# Mutating a minibinder against a spore coat protein U domain

The target was a bacterial spore coat protein U domain-containing protein.

Target sequence: MRRIAIALTGLALLTAPAFAETLERTVKANSRSAIGGFLSYEVDTCYAADIPDVKVRQSPAHGTIQILPHEQALSQDSRCPGKKVRGLAYVYTPQRGYKGADEVVLDVPWRSNDLNPPTTLTYTYRIRVE

Starting binder: MRRIPGVFVFDPDEGPVFVANDPDAPPEDILSFTPEQAERFKRLAREELGLAVGLAYDPATGRFRLPLQHFPDETQERLRALYREVQ

The two are predicted to dock like this:
């Protein structure tokens, strides 16, 4: 859900619009799985941007989430082929014996350059444990 | 100098795929799809271009997004052509 910050009606100048994205992942029960991750890079230099301080807005109800360092090579079809970019991986561990749905919501502080106001990228991971 | 953010999505066939979602990209640099268009586009990109393209879902609009600046210019043109086919 995209929101116009309430700041536009009272304190609007203090907040930037947030973006929301939903991702789905099926994982095995009784297993620890990487469900996703985040990275950012500069298009002209292919250098990794600073690693953001990701916040867990909503913890999983039926497991745990870890936020760990990760390095990913960009695809050969990208603007930065083969470039290793440091970012974060998200590792989910369901409660032992749990099968069913779970959910994690993460907030990633971000700006596209130093001149843009900061914003929050919000990612919802809908997890199916099977 | 522009930063491209994104996430990793785990594709059953390709493994981790980077899914760019740049909210500050100029609107002309963002392809936008209904769910049906997104499925056709991803299939055709794999079949015709050999690309495993990740699309970012926006639950507020119910649409999928693809910022093109992650790709080199030639690839952007091929993706735009494919986009027109699924409209």
């Amino acid at each position: 859900m995209r929101r116009i910050a309430i700041a536009l009606t009272g304190l609007a100048l203090l907040t930037a619009p947030a973006f929301a994205e939903t991702l789905e992942r099926t994982v095995k029960a009784n297993s620890r799985s990487a469900i996703g991750g985040f990275l950012s890079y500069e298009v002209d230099t292919c250098y990794a941007a600073d690693i953001p301080d990701v916040k867990v807005r909503q913890s999983p109800a039926h497991g745990t989430i870890q936020i760990l360092p990760h390095e990913q090579a960009l695809s050969q079809d990208s603007r930065c082929p083969g470039k290793k970019v440091r970012g974060l991986a998200y590792v989910y561990t369901p409660q032992r014996g749990y099968k069913g749905a779970d959910e994690v919501v993460l907030d990633v502080p971000w700006r596209s350059n130093d001149l843009n106001p900061p914003t929050t990228l919000t990612y919802t991971y809908r997890i199916r444990v099977e | 100098m522009r930063r491209i953010p994104g996430v990793f999505v785990f594709d059953p066939d390709e493994g981790p795929v980077f899914v760019a979602n740049d909210p500050d990209a100029p609107p002309e640099d963002i392809l936008s799809f209904t769910p049906e268009q997104a499925e056709r586009f991803k299939r055709l990109a794999r079949e015709e271009l050999g690309l495993a393209v990740g699309l970012a879902y926006d639950p507020a609009t119910g649409r999928f997004r693809l910022p093109l600046q992650h790709f080199p210019d030639e690839t952007q043109e091929r993706l735009r052509a494919l986009y027109r086919e699924v409209q």

All structures and binding effects described here were predicted by computation, and none was measured.

## Pro5Val, Asp24Gln and Gln76Gly

In the starting binder, Pro5 rested against target Phe38, Trp110 and Leu121, Asp24 hydrogen-bonded to target Ser112 and Asn116, and Gln76 grazed target Arg79. With valine, glutamine and glycine in their respective places, computed binding fell sharply, and the start remained the running best. No reliable bound arrangement emerged, so the loss could not be traced to any one mutation.

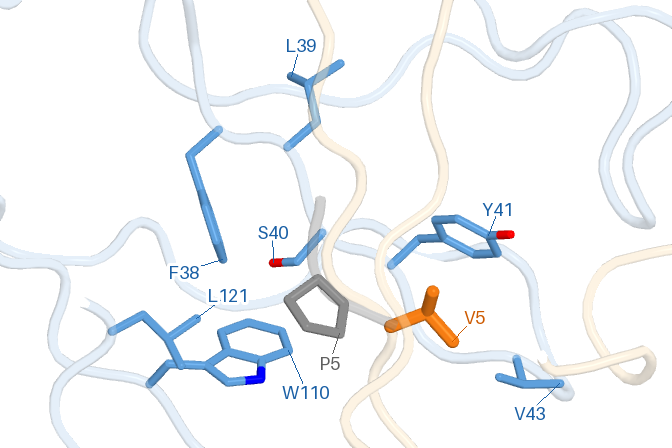
Pro5Val, with the old side chain gray, the new one orange and target residues, including Phe38, Trp110 and Leu121, blue. In every panel, a dashed line is a polar contact in that particular model; only those that persist from model to model count as bonds in the text.

## Val7Thr

Val7, in the binder's first strand, touched target Leu23, Gly37 and Tyr123. Threonine here was predicted to improve binding greatly, and the variant became the running best. It still met Leu23 and Tyr123 but also hydrogen-bonded to target Tyr125 and the Gly37 backbone. Threonine resembles valine in shape, so its hydroxyl probably satisfied these polar groups without adding bulk, outweighing a lost backbone bond between binder Phe8 and target Gly37.

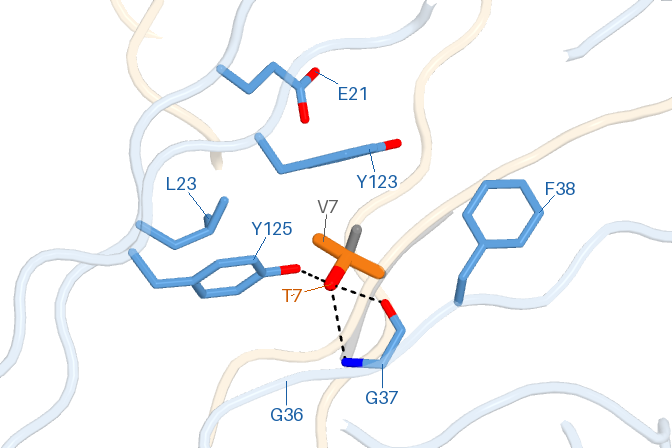
Val7Thr among target Leu23, Gly37, Tyr123 and Tyr125.

## Thr7His, Val9Tyr and Ala56Leu

This variant enlarged the binder's hydrogen-bonding Thr7, along with Val9 and Ala56, which touched target Leu23 and Glu21 respectively. It came out far behind the running best in the prediction. His7 lacked threonine's hydrogen bonds, Tyr9 met target Arg25 instead of Leu23, and binder Tyr57 parted from target Thr22. Any of these changes could have contributed.

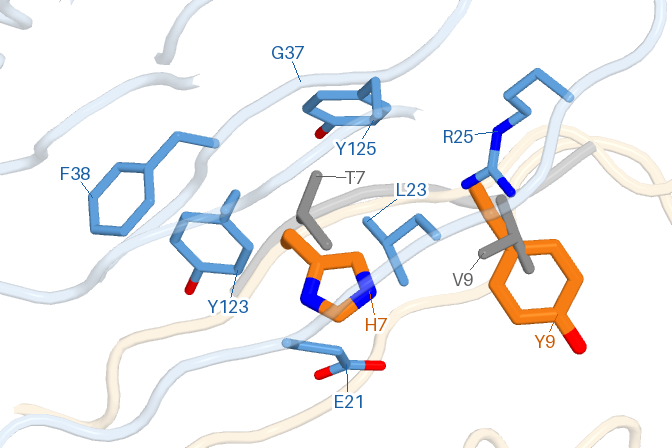
Thr7His and Val9Tyr with target Leu23, Arg25, Gly37 and Tyr125.

## Ala20Ile

Isoleucine replaced Ala20, a residue of the binder's second strand that only brushed target Glu21. The modelled interface deteriorated severely. Ile20 found no lasting partner, while binder Thr7 lost its contact with target Leu23. The branched side chain may have displaced its surroundings.

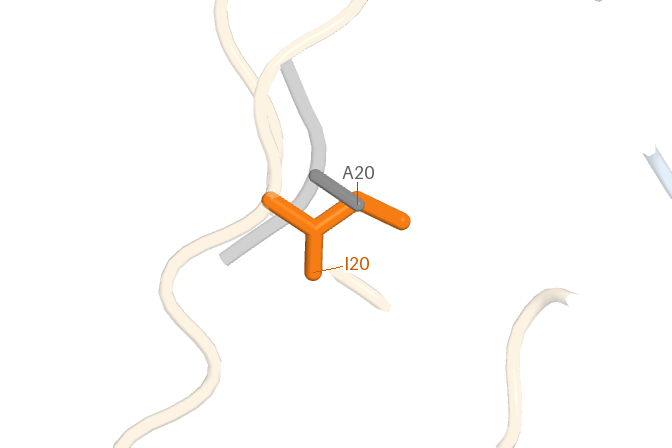
Ala20Ile, with no target residue near enough to be drawn.

## Asn21Ser, Pro23Ala and Tyr57His

Before these mutations, binder Asn21 lay against target Glu21, Pro23 against target Phe19 and Trp110, and Tyr57 against target Thr22. Computed binding was essentially unchanged, and the running best stood. Ser21 made only faint contacts and Ala23 retained Phe19. His57 preserved the backbone hydrogen bond to Thr22, suggesting that this pairing did not require tyrosine.

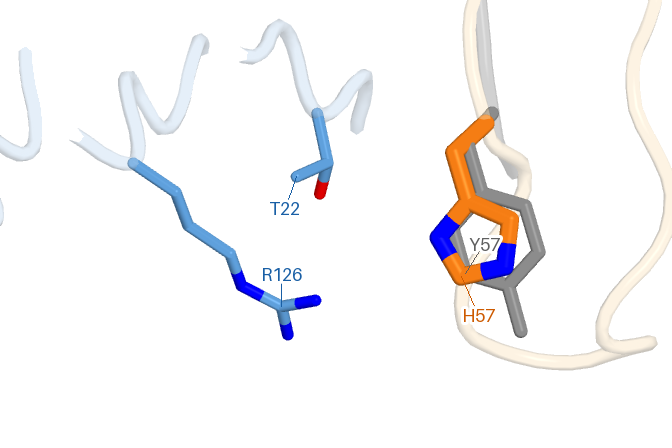
Tyr57His beside target Thr22 and Arg126.

## Met1Phe and Pro16Gln

The binder's terminal Met1, next to target Glu42, became phenylalanine, and its second-strand Pro16, next to target Gln72, became glutamine. The pair was expected to reduce affinity. Phe1 still touched Glu42 and Gln16 hydrogen-bonded to Gln72, but binder Phe18 lost target Tyr41. The new bond may have been a poor trade for that aromatic contact.

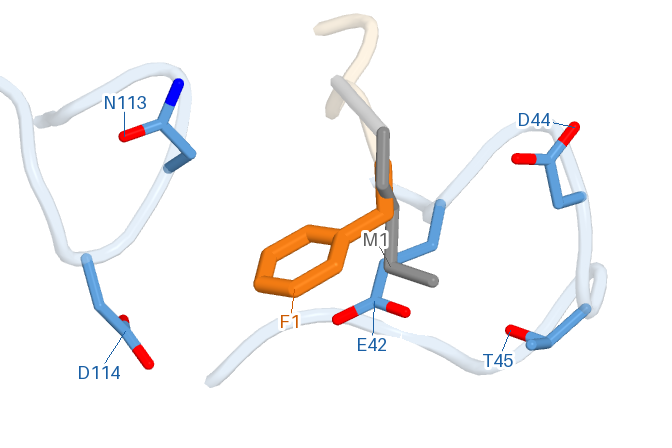
Met1Phe near target Glu42, Asp44 and Thr45.

## Met1Gln, Arg3Glu and Phe8Asn

Here binder Met1 changed together with Arg3, which formed salt bridges to target Glu42 and Asp114, and Phe8, which lay across target Gly36, Gly37, Leu39, His70 and Gln72. Predicted binding dropped steeply, and the binder could not be placed with confidence. Glutamate facing acidic residues and the loss of a broad ring were both plausible causes, though neither was tested alone.

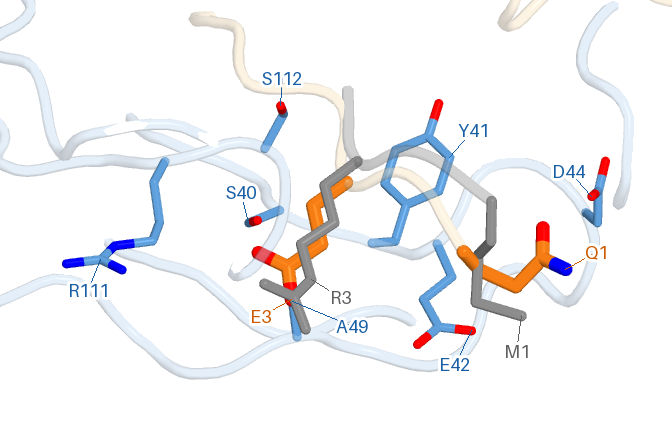
Arg3Glu and Met1Gln with target Glu42, Asp44, Ala49 and Ser112.

## Phe18Ile

From the binder's second strand, Phe18 reached target Leu39 and Tyr41. Substituting isoleucine was predicted to impair binding severely. Ile18 lost both partners and touched target Leu74 instead, probably because a short, branched side chain could not cover the same surface as the flat ring.

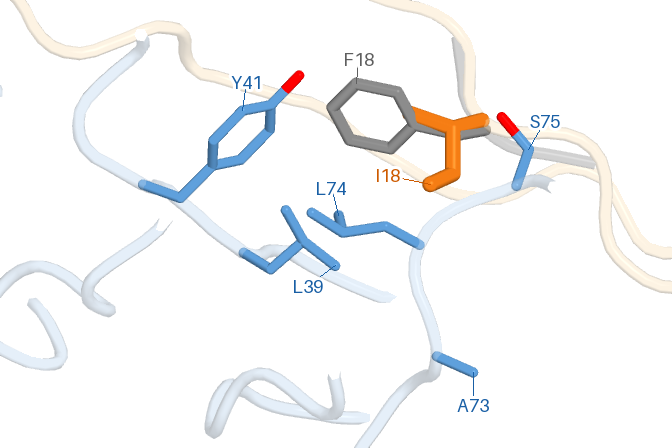
Phe18Ile beside target Leu39, Tyr41 and Leu74.

## Gly6Ile

Binder Gly6 paired with target Leu39 through a backbone hydrogen bond. When it became isoleucine, computed binding went down. The bond survived and the new side chain met target Leu39 and Tyr41, but binder Phe18 lost those same residues. Glycine apparently left room for the ring from the other strand.

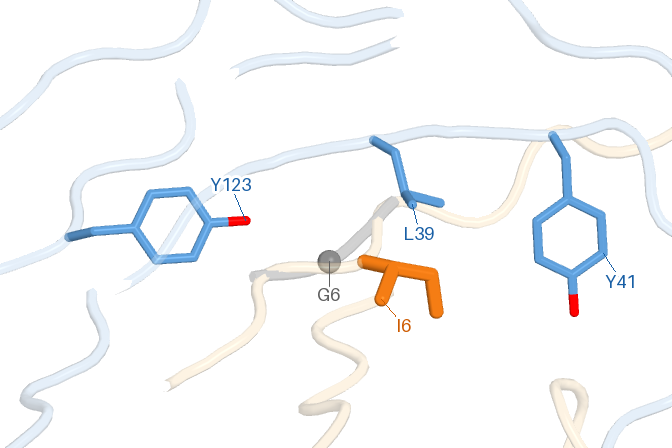
Gly6Ile with target Leu39, Tyr41 and Tyr123.

## Phe10Met

Methionine replaced Phe10, whose ring extended from the binder's first strand over target Arg25, Ala34, Ile35 and Gly36. The variant came out behind in the prediction. Met10 offered only a hydrogen bond from its backbone to Arg25, which suggested that a flexible hydrophobic chain could not stand in for the ring.

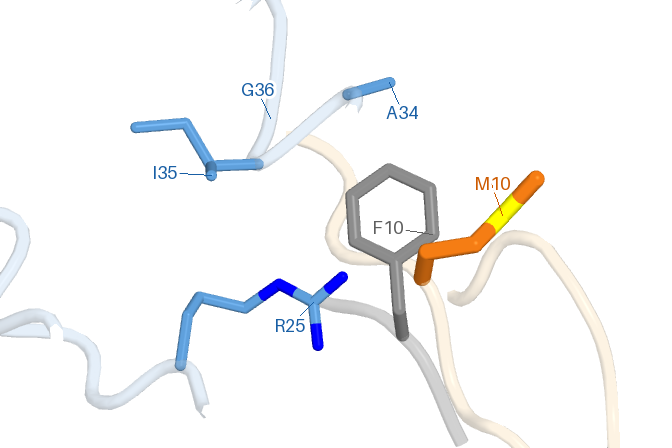
Phe10Met near target Arg25, Ala34, Ile35 and Gly36.

## Ile4Val, Phe18Leu and Ala20Ser

Binder Ile4 touched target Val43 and bonded through its backbone to target Ser40 and Tyr41. It was mutated alongside Phe18, on target Leu39 and Tyr41, and Ala20, near target Glu21. A large loss of affinity was predicted. Val4 and Ser20 kept the earlier contacts, whereas Leu18 held Leu39 but lost Tyr41. Given Phe18Ile, the missing ring was the likeliest cause, although this variant did not isolate it.

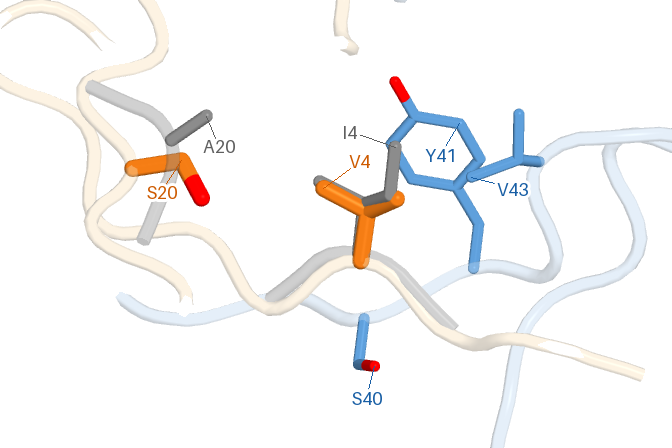
Ile4Val and Ala20Ser, shown with target Ser40, Tyr41 and Val43.

## Phe10Lys and Ala56Met

Lysine replaced binder Phe10 on the target patch around Ile35, and methionine replaced binder Ala56 beside target Glu21. The modelled interface deteriorated greatly. Met56 additionally reached target Leu23, but Lys10 merely skimmed target Arg25. As with Phe10Met, uncovering the patch was probably costly, while the share due to Met56 remained unknown.

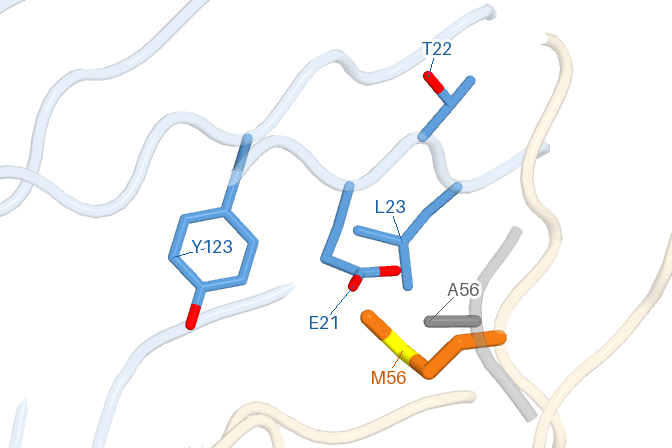
Ala56Met among target Glu21, Thr22, Leu23 and Tyr123.

## Pro23Met

Pro23 sat in a binder loop against target Phe19 and Trp110. With methionine there, computed binding went far down. Met23 kept Phe19 and exchanged Trp110 for target Thr119 and Leu121, while binder His70 no longer nestled against target Tyr41 and Ser78. Since an earlier variant had tolerated alanine without the Trp110 contact, excess length seemed a likelier cause than the loss of proline.

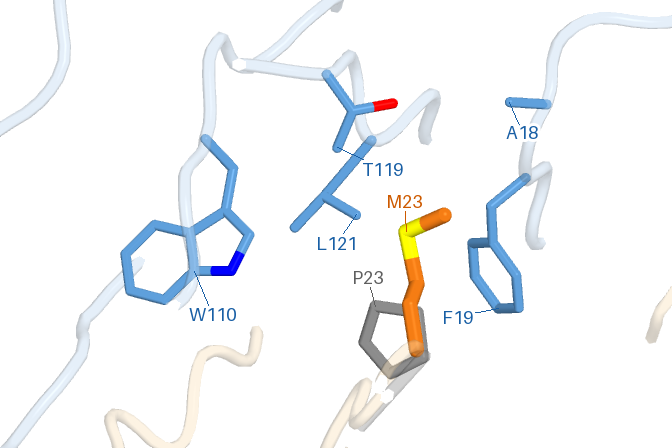
Pro23Met beside target Phe19, Trp110, Thr119 and Leu121.

## Pro59Val

Another binder loop proline, Pro59, leaned on target Ala20. Its mutation to valine was expected to reduce affinity. Val59 left Ala20 and made only glancing contact with target Thr22 and Arg126, so proline's rigid ring may have held the loop in place.

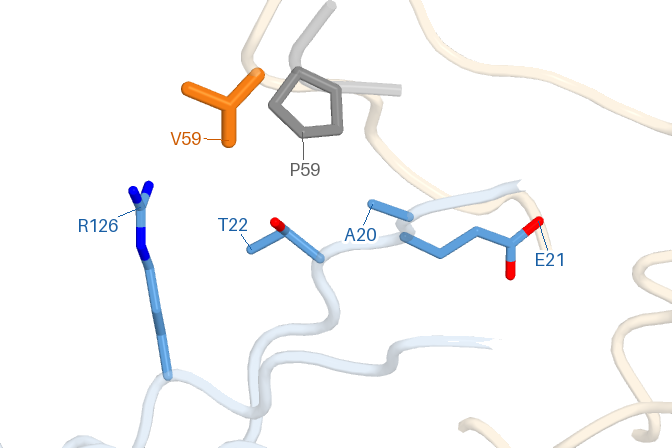
Pro59Val near target Ala20, Thr22 and Arg126.

## Arg3Ser and Gln69Gly

Serine replaced binder Arg3, the salt-bridge partner of target Glu42 and Asp114, and glycine replaced binder Gln69, a loop residue whose backbone bonded to target Arg79. The variant came out ahead in the prediction and became the running best. Ser3 kept only a backbone bond to target Ser112, and Gly69 kept the bond to Arg79. The contacts did not explain the gain. Glycine may have relaxed the loop, but neither mutation was tried alone.

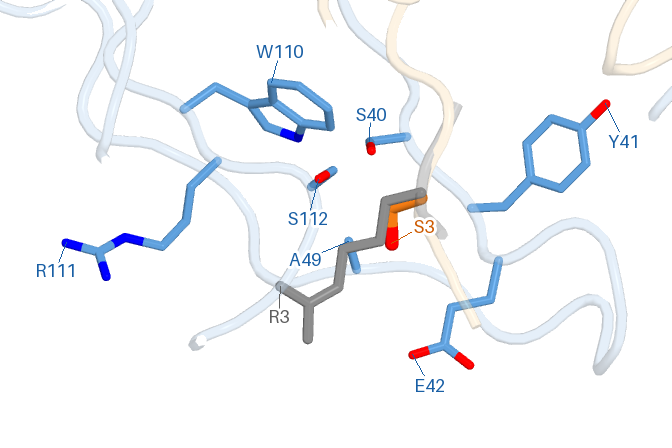
Arg3Ser with target Glu42, Ala49 and Ser112.

## Ser3Arg, Phe71Tyr and Thr75Val

Binder Ser3, paired with the backbone of target Ser112, reverted to arginine. Binder Phe71, whose backbone bonded to target Arg79, became tyrosine, and helical Thr75, which had no stable target partner, became valine. Computed binding went up, making this the running best.

Arg3 regained its salt bridges and also lay against target Tyr41 and Trp110. Tyr71 kept the backbone bond, Val75 brushed target Asp77, and binder Asp73 lost its salt bridge to Arg79. Arginine plausibly suited its acidic neighbours, but its contribution could not be separated from the others.

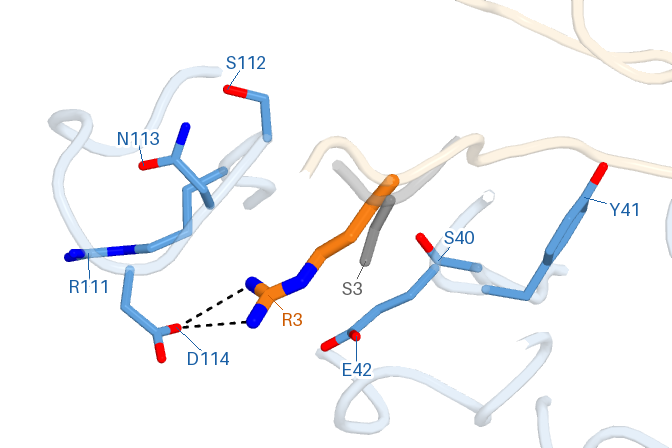
Ser3Arg among target Tyr41, Glu42, Ser112 and Asp114.

## Pro5Met and Asp24Thr

Methionine replaced binder Pro5 against target Phe38, Trp110 and Leu121, while threonine replaced binder Asp24, which hydrogen-bonded to target Ser112. The combination was predicted to impair binding greatly and was not kept. Met5 added contacts with target Ser40 and Tyr123, but Thr24 lost the hydrogen bond and binder Phe18 lost target Tyr41. Crowding by methionine, the missing bond or both may have been responsible.

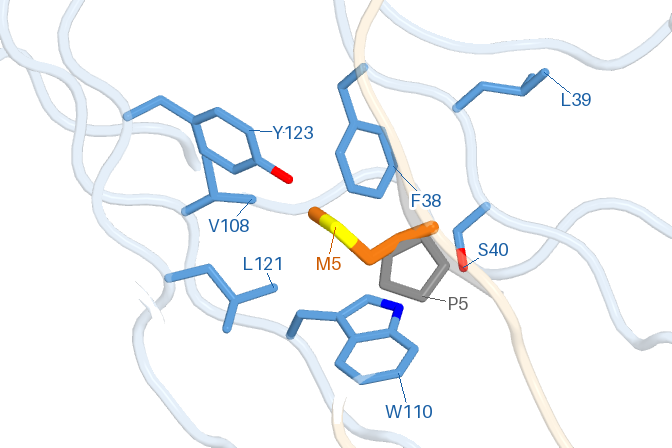
Pro5Met beside target Phe38, Trp110, Leu121 and Tyr123.

## The final design and what the predictions favored

The best design overall carried Val7Thr, Gln69Gly, Phe71Tyr and Thr75Val. It came out far ahead of the start in the prediction, with a confidently modelled interface.

Final binder: MRRIPGTFVFDPDEGPVFVANDPDAPPEDILSFTPEQAERFKRLAREELGLAVGLAYDPATGRFRLPLGHYPDEVQERLRALYREVQ

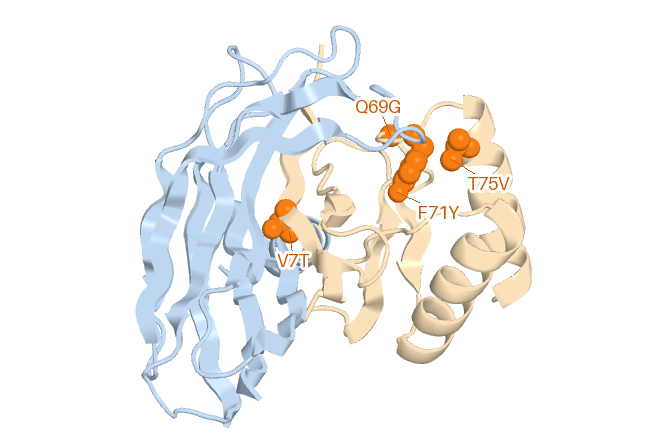
The final complex, with the target pale blue, the binder pale orange and side chains that differ from the start as orange spheres.

The predictions favored a binder whose residues 2, 4 and 6 paired by backbone with target Val43, Tyr41 and Leu39, supported by backbone bonds from position 57 to target Thr22 and from loop 69–71 to target Arg79. The clearest side-chain gain was threonine at binder position 7, compact and able to hydrogen-bond to target Gly37 and Tyr125. Aromatic rings were preferred at position 10, over target Ala34 to Gly36, and at 18, against target Leu39 and Tyr41, with glycine at 6 apparently making room. Proline was preferred to valine at 59.

Evidence from combined mutations more tentatively favored keeping binder Pro5, Phe8 and Asp24 and adopting Gly69, Tyr71 and Val75. Both arginine and serine at position 3 appeared in variants with better predicted binding, whereas glutamate appeared only in one that fell far behind. The predictions disfavored aliphatic substitutes for the rings at 10 and 18, and added bulk at 6, 20 and 23, even where a larger side chain touched more of the target.